# Substitutions in a minibinder against a FeoA-like domain

## Starting design

The target was a ferrous iron transporter FeoA-like domain-containing protein from Clostridia.

Target sequence: MSHVFSLAKLKIGQIGEIVELKENGKTTIMSEKLGIAKGMSVIVLQQAVDWLVQIGSSQITLSKEMLNNIQVKEANI

Starting binder: LEEARRRAFGRLRELRELHRQLPGGQFTASPDSDEPVGEPASPADERRIERALRKIFRAYRELREAERRAA

Structure prediction before any mutation:
């Protein structure tokens, strides 16, 4: 059984699958404007002050706060 | 294990470079920004990105398998 955890804990070399987006204004923007939804794959591209992640075909810059708003599980490949 | 890690990082670098090379530029979005950063990729560019992602997924699968063998 896959364990659910914050996107902030996803490591380079792992593929995440979005399980839940916490309900707030910023995650509503992600879902409505950027088309980000449950079930999408995510990988970490760069772990700088803000993280650069790939979700679907989009490259997205996320703050630490936003990383914690996204819950993922490790995807089976 | 070390070879599998190098392969995975190499594929990741290739994806970042591909984004930089596309006509729409690096498509970077932020929920904290009022405006989109770049243009949506064309269908041809979407296929290039998808191919690069498949290479990354393959490399990550090989990395996970190598990690299991080393454990």
């Amino acid at each position: 059984m896959s364990h659910v955890f914050s996107l902030a804990k996803l490591k380079i070399g792992q593929i995440g699958e979005i399980v839940e987006l916490k309900e707030n204004g910023k995650t509503t923007i992600m879902s409505e404007k950027l088309g980000i939804a449950k079930g999408m794959s995510v990988i970490v591209l760069q772990q700088a002050v803000d993280w650069l992640v790939q979700i679907g075909s989009s490259q997205i810059t996320l703050s630490k706060e936003m990383l914690n708003n996204i819950q993922v599980k490790e995807a089976n490949i | 294990l070390e070879e599998a890690r190098r392969r995975a990082f190499g594929r990741l670098r290739e994806l970042r470079e591909l984004h930089r090379q596309l006509p729409g530029g690096q498509f970077t979005a932020s929920p904290d920004s009022d405006e989109p950063v770049g243009e949506p990729a064309s269908p041809a560019d979407e296929r290039r990105i998808e191919r690069a992602l498949r290479k990354i997924f393959r490399a990550y699968r090989e990395l996970r398998e190598a990690e299991r063998r080393a454990a």

All structures were computed, and the changes in binding described here are predictions rather than measurements.

The 71-residue binder engaged the target through two helices and an intervening strand and loop. Helix 1 lay against target I12, L45, Q54 and Q59. The strand ran alongside target S58 to T61, and the loop reached target K26, M30, L62 and M66. Helix 2 covered a largely nonpolar surface around target I15, I43 and I77.

Each round was compared with the parent sequence, the best design up to that point.

## Round 1: P36D/R61F

Binder P36 had no persistent target contact, and R61 rested against target I77. Introduced into the parent sequence, P36D/R61F produced a predicted loss in binding. The variant could not be placed reliably, leaving the effects of the loop charge and the aromatic ring unresolved.

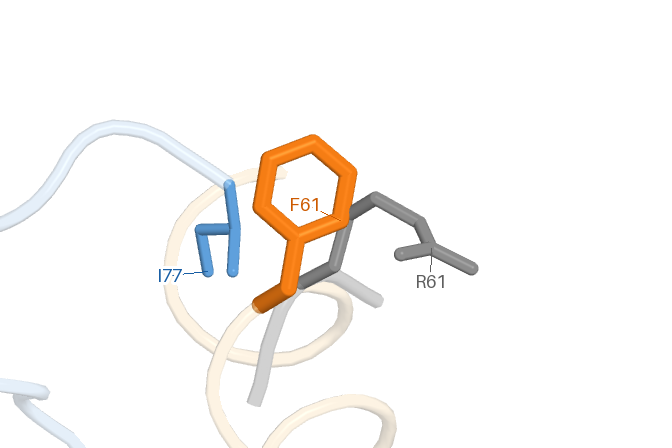
R61F near target I77, overlaid on the earlier pose, with the old side chain gray, the new one orange and target residues blue. In every panel, a dashed line is a polar contact in that particular model; only those that persist from model to model count as bonds in the text.

## Round 2: L15N/R16E

Binder L15 contacted target Q54, and R16 hydrogen-bonded to the backbone of target L45. Modelling suggested that L15N/R16E strongly hindered recognition. No dependable pose emerged. Asparagine offers less nonpolar surface, and glutamate cannot donate arginine's hydrogen bond, so either could have contributed.

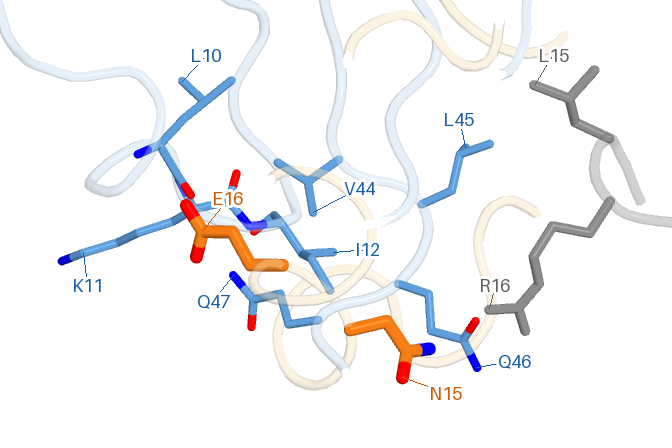
L15N/R16E overlaid on the earlier pose, near target I12, L45 and Q46.

## Round 3: H19Q/F57L

Binder H19 hydrogen-bonded to target Q54 and touched Q59, while F57 lay on target I15. H19Q/F57L was predicted to make the binder bind worse. Its placement was uncertain, although exchanging both rings for flexible side chains may have loosened the fit.

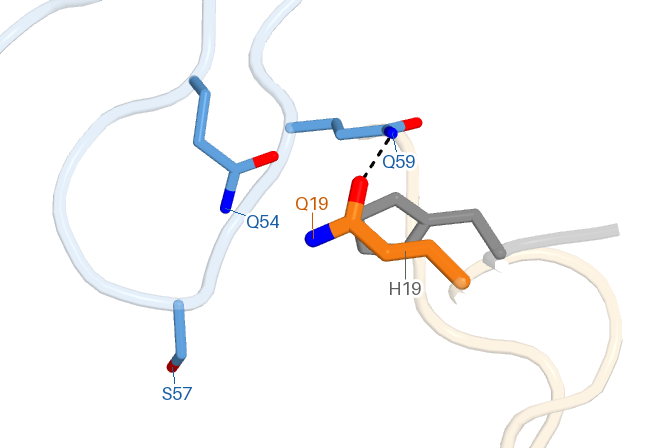
H19Q beside target Q54, S57 and Q59.

## Round 4: I49A/L63V

Binder I49 leaned on target S57, and L63 grazed target G13. In the parent sequence, I49A/L63V produced a large predicted loss in binding. No trustworthy arrangement was found. Both substitutions shortened helix 2 side chains, possibly weakening the interface or the binder's own fold.

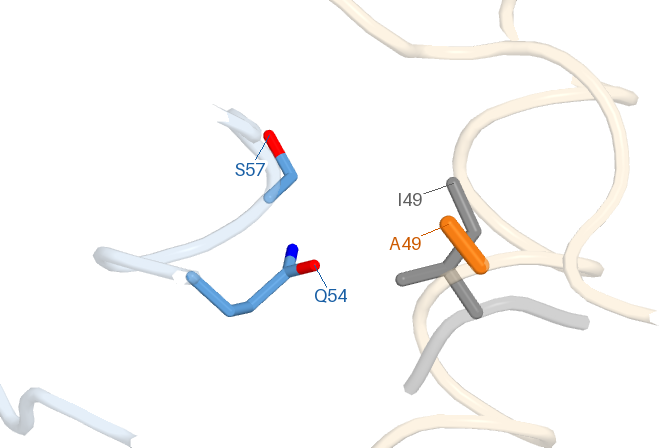
I49A beside target Q54 and S57.

## Round 5: P31L/I49A

Binder P31 sat against target M30, L62 and M66, and I49 against target S57. The model indicated that P31L/I49A greatly impaired recognition. The pose was again unresolved. Sharing I49A with round 4 made that substitution a suspect, but losing proline's constraint on the loop could also have mattered.

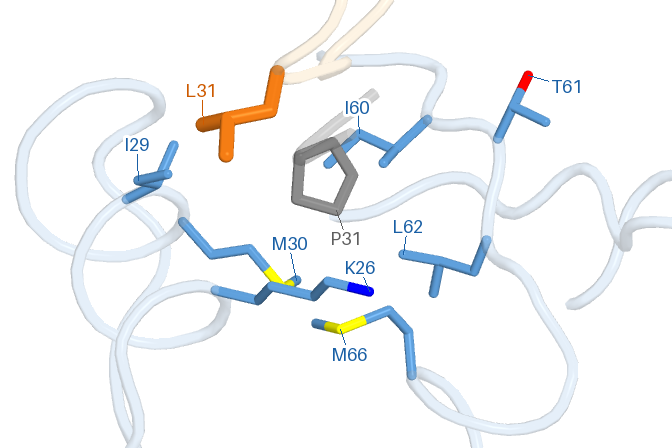
P31L overlaid on the earlier pose, near target M30, L62 and M66.

## Round 6: Y60N/R64S

Binder Y60 spanned target G13, Q14, I15 and I43, and R64 formed a salt bridge with target E74. Y60N/R64S gave a binder expected to bind worse. No reliable complex was obtained, plausibly because small polar residues could supply neither the broad ring surface nor the positive charge.

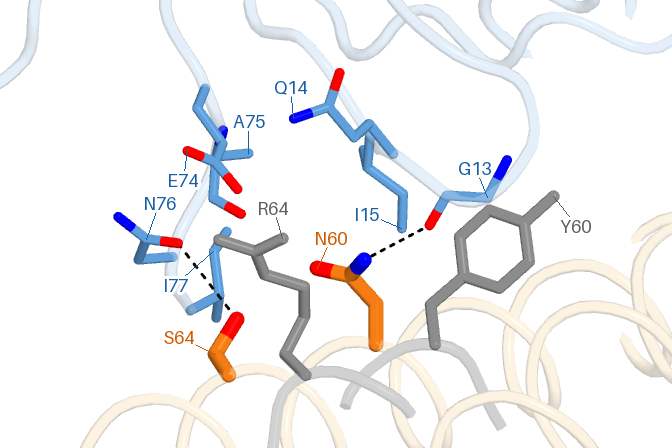
Y60N/R64S near target G13, Q14, I15 and E74.

## Round 7: Y60R/L63I

Binder Y60 and L63 both lay near target G13, with the tyrosine also covering target I15 and I43. Introducing Y60R/L63I produced a large loss in computed binding. The binder's position was indeterminate. Arginine may have suited these isoleucines poorly, and β-branching at position 63 may have strained the helix.

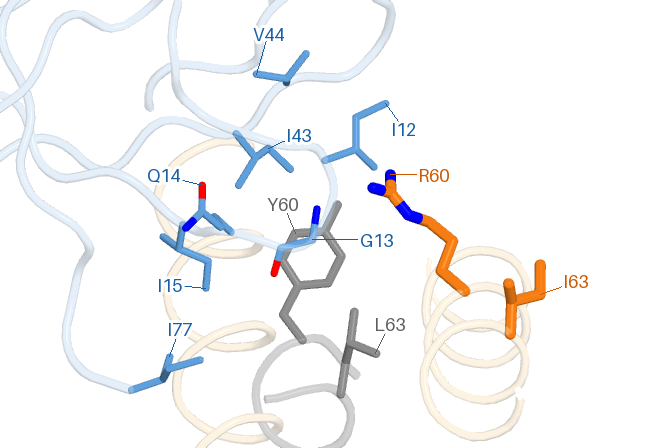
Y60R/L63I overlaid on the earlier pose, near target G13, I15 and I43.

## Round 8: F27D/P31H

Binder F27 touched target S58, and P31 occupied the patch at target M30, L62 and M66. Modelling suggested that F27D/P31H severely hindered recognition. No credible pose resulted. Both substitutions replaced nonpolar contacts with polar groups that would be costly to bury.

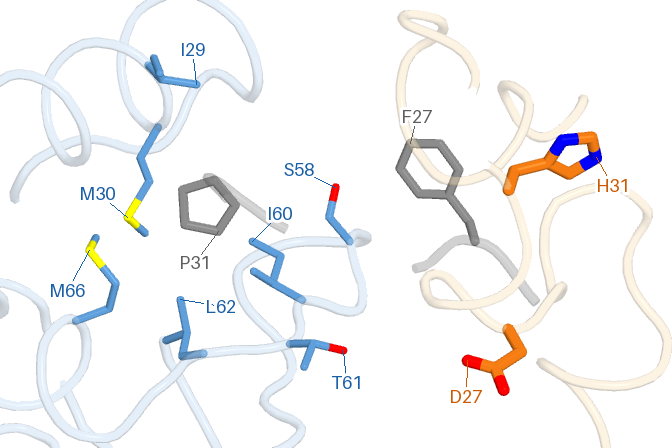
F27D/P31H overlaid on the earlier pose, near target M30, S58, L62 and M66.

## Round 9: A29L

Binder A29 touched target L34 and formed a backbone hydrogen bond with target T61. A29L was predicted to make the binder bind better, and the variant became the parent sequence.

L29 kept the backbone bond and took over target M30, L62 and M66 from binder P31. New backbone hydrogen bonds joined binder G25 to target Q59 and binder F27 to target T61, while binder L15 reached target L45. Leucine probably filled a hydrophobic patch beyond alanine's reach, helping the strands pair more extensively.

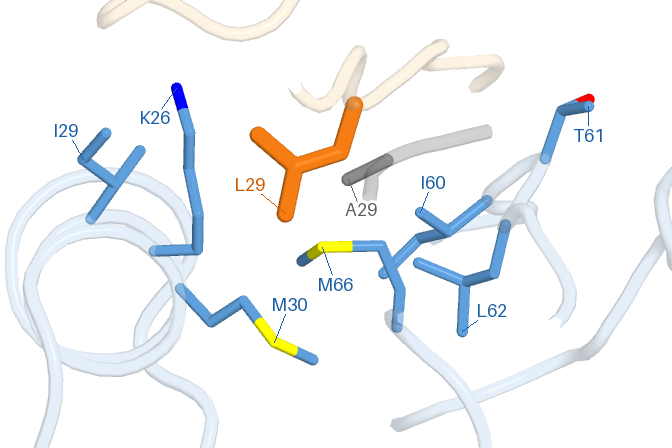
A29L near target M30, T61, L62 and M66, with the old binder overlaid on the new pose.

## Round 10: F27K/E35F

Binder F27 now contacted target L34 and S58, and E35 formed a salt bridge with target K33. Introduced into the parent sequence, F27K/E35F reduced predicted binding.

K27 retained its backbone pairing and target L34 but lost S58. F35 gave up the salt bridge and only brushed target I29. Backbone bonds from binder G25 and S33 also disappeared, so the cost may have been spread across strand and loop.

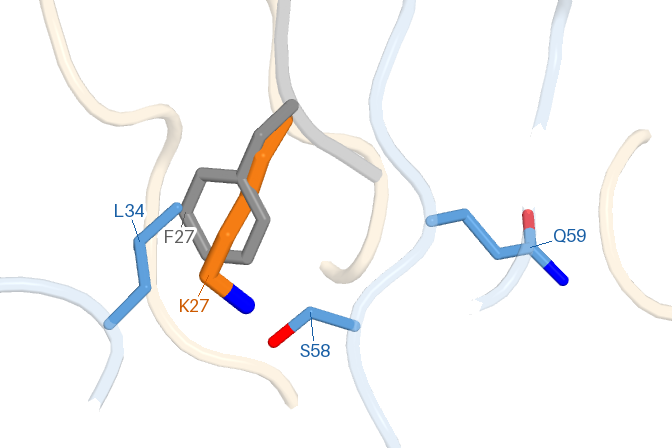
F27K beside target L34, S58 and Q59.

## Round 11: D32N/L53I

Binder D32 by now only skimmed target K26, and L53 contacted target Q54. The model suggested that D32N/L53I enhanced recognition, and both substitutions were carried forward.

The new residues made much the same contacts as the old. Elsewhere, binder Q26 met target Q59 and binder F57 met target I43. A subtle repacking was possible, but the local contacts did not explain the gain.

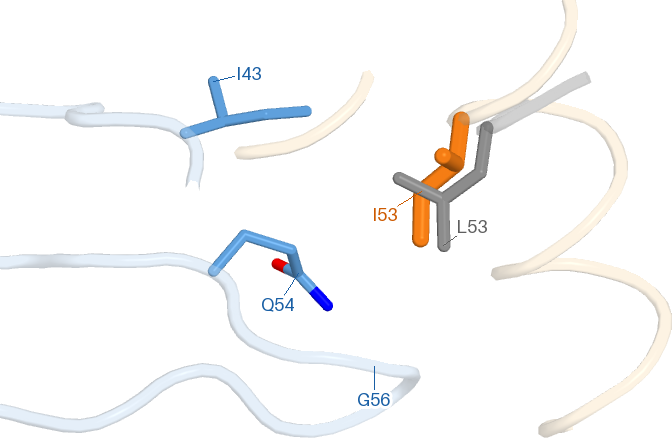
L53I beside target I43, Q54 and G56.

## Round 12: F27H

Binder F27 lay against target L34 and S58, its backbone paired with target Q59 and T61. F27H was predicted to make the binder bind worse.

H27 preserved the pairing but, like K27, lost target S58. Binder Q26 and R61 also lost target Q59 and I77, respectively. Together with the aspartate and lysine variants, this suggested a preference for a large nonpolar ring.

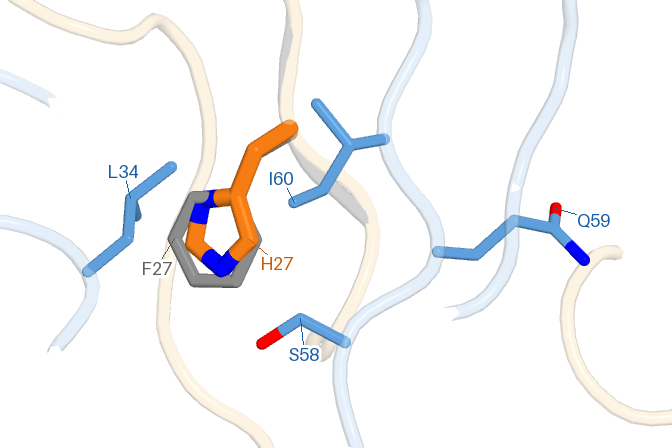
F27H beside target L34, S58, Q59 and I60.

## Round 13: H19Y

Binder H19 still hydrogen-bonded to target Q54 and rested on Q59. In the parent sequence, H19Y produced a predicted loss in binding.

Y19 kept both interactions, packed against target Q54 and added a hydrogen bond to the target S57 backbone. Binder L29 also picked up target M66. These extra contacts did not account for the loss, though the larger ring may have fitted less comfortably.

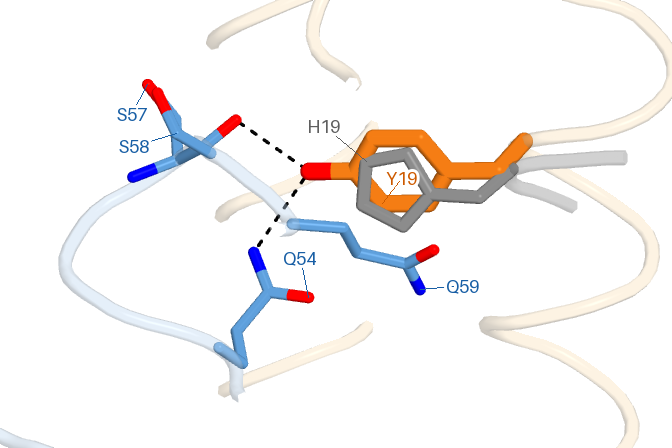
H19Y beside target Q54, S57 and Q59.

## Round 14: H19Y/Q26L

Binder H19 and Q26 both touched target Q59, with H19 also bonded to target Q54. Modelling suggested that H19Y/Q26L strongly hindered recognition.

Y19 behaved as before and L26 still touched target Q59, but binder I56 lost target I43. Because the decline exceeded that of H19Y alone, Q26L appeared to add a penalty, perhaps by placing a nonpolar group among polar neighbours.

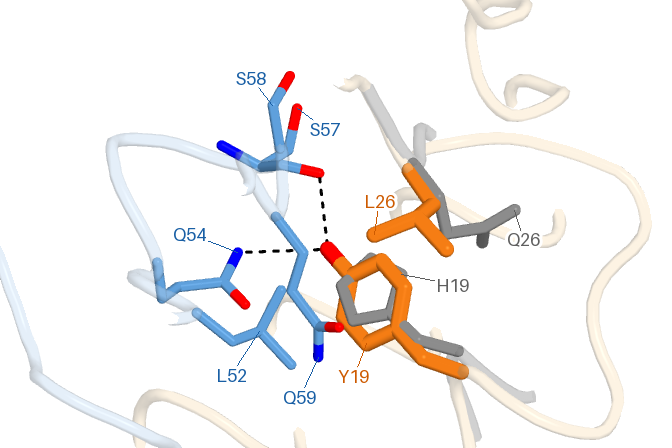
H19Y/Q26L near target L52, Q54, S57 and Q59.

## Round 15: A8Y/I53L

Binder A8 had no lasting target contact, and I53 lay against target Q54. A8Y/I53L was predicted to make the binder bind far better, and this variant became the parent sequence.

Y8 settled against target G13 and hydrogen-bonded to its backbone, while the restored L53 only lightly touched target I43, Q54, G56 and S57. Binder F9 shifted from target I12 to G13, L29 contacted target M66, and P31 reached target E65. Binder L15 and Q26 lost target L45 and Q59, respectively. Glycine leaves its backbone accessible to a flat ring, making Y8 a plausible contributor, but neither substitution was tested alone.

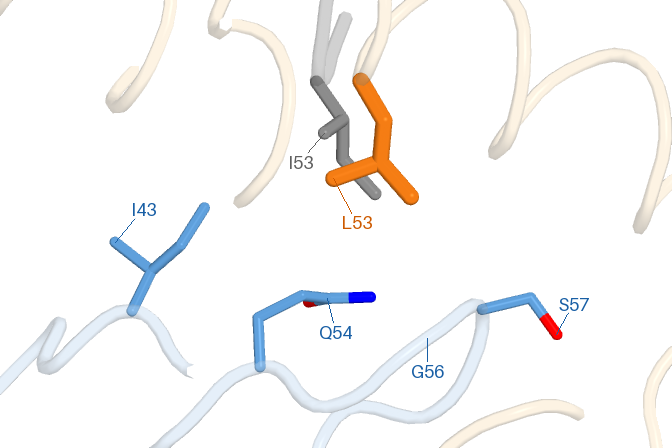
I53L beside target I43, Q54, G56 and S57.

## Round 16: F57Y

Binder F57 contacted target I15, S41 and I77. Introduced into the parent sequence, F57Y produced essentially no net change in predicted binding and was not retained.

Y57 kept target I15 and I77 but lost S41, and binder P31 lost target E65. The ring apparently did the useful work, with the hydroxyl finding no target partner.

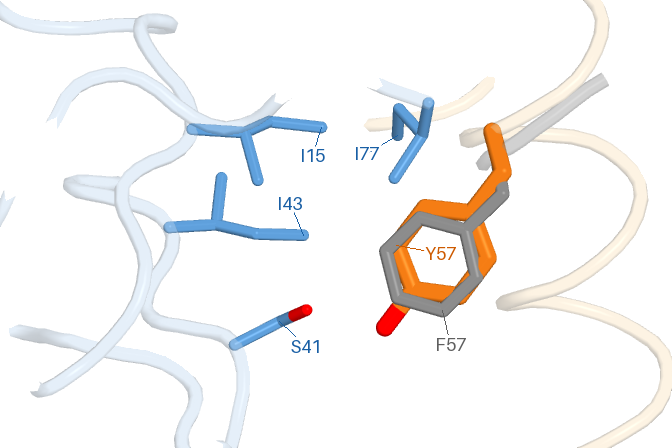
F57Y beside target I15, S41, I43 and I77.

## Round 17: H19D/T28L

Binder H19 bridged target Q54 and Q59, and T28 contacted target T61. The model suggested that H19D/T28L hindered recognition.

D19 hydrogen-bonded to target Q59 instead of Q54, L28 stayed against target T61, and binder Q26 regained target Q59. The short, charged aspartate may have been a poor bridge between the glutamines, although T28L could also have contributed.

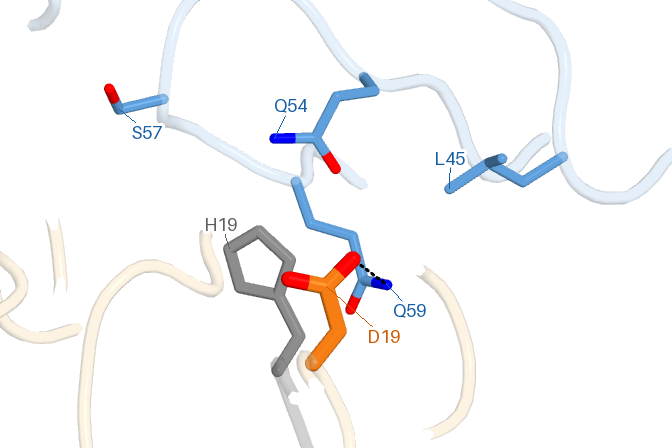
H19D beside target L45, Q54, S57 and Q59.

## Final design

The best design came from round 15 and carried A8Y/A29L/D32N. It had a confidently modelled interface and was predicted to bind far better than the starting design.

Final binder: LEEARRRYFGRLRELRELHRQLPGGQFTLSPNSDEPVGEPASPADERRIERALRKIFRAYRELREAERRAA

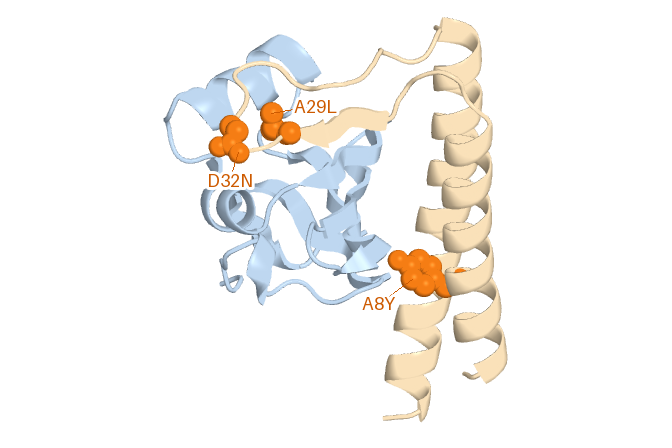
The final complex, with the target pale blue, the binder pale orange and the side chains that differ from the start shown as orange spheres.

## What the predictions favor

The predictions favor a binder strand paired with the backbone of target Q59 and T61. It should carry leucine at position 29 for target M30, L62 and M66, and phenylalanine at 27 for target L34 and S58.

On helix 1, they favor compact, hydrogen-bonding H19 between target Q54 and Q59, supported by L15 and R16, with Y8 and F9 over target G13. On helix 2, they favor aromatic rings at 57 and 60 over target I15 and I77, and I49 against target S57. Binder R64 and E35 supply complementary charges for target E74 and K33. Evidence for most of these positions came from paired substitutions and is less certain.

The models discourage polar replacements at binder positions 27 and 60, trimming I49, and leucine at 26. They also discourage adding bulk merely to gain contacts, since tyrosine at 19 touched more of the target yet lowered predicted binding.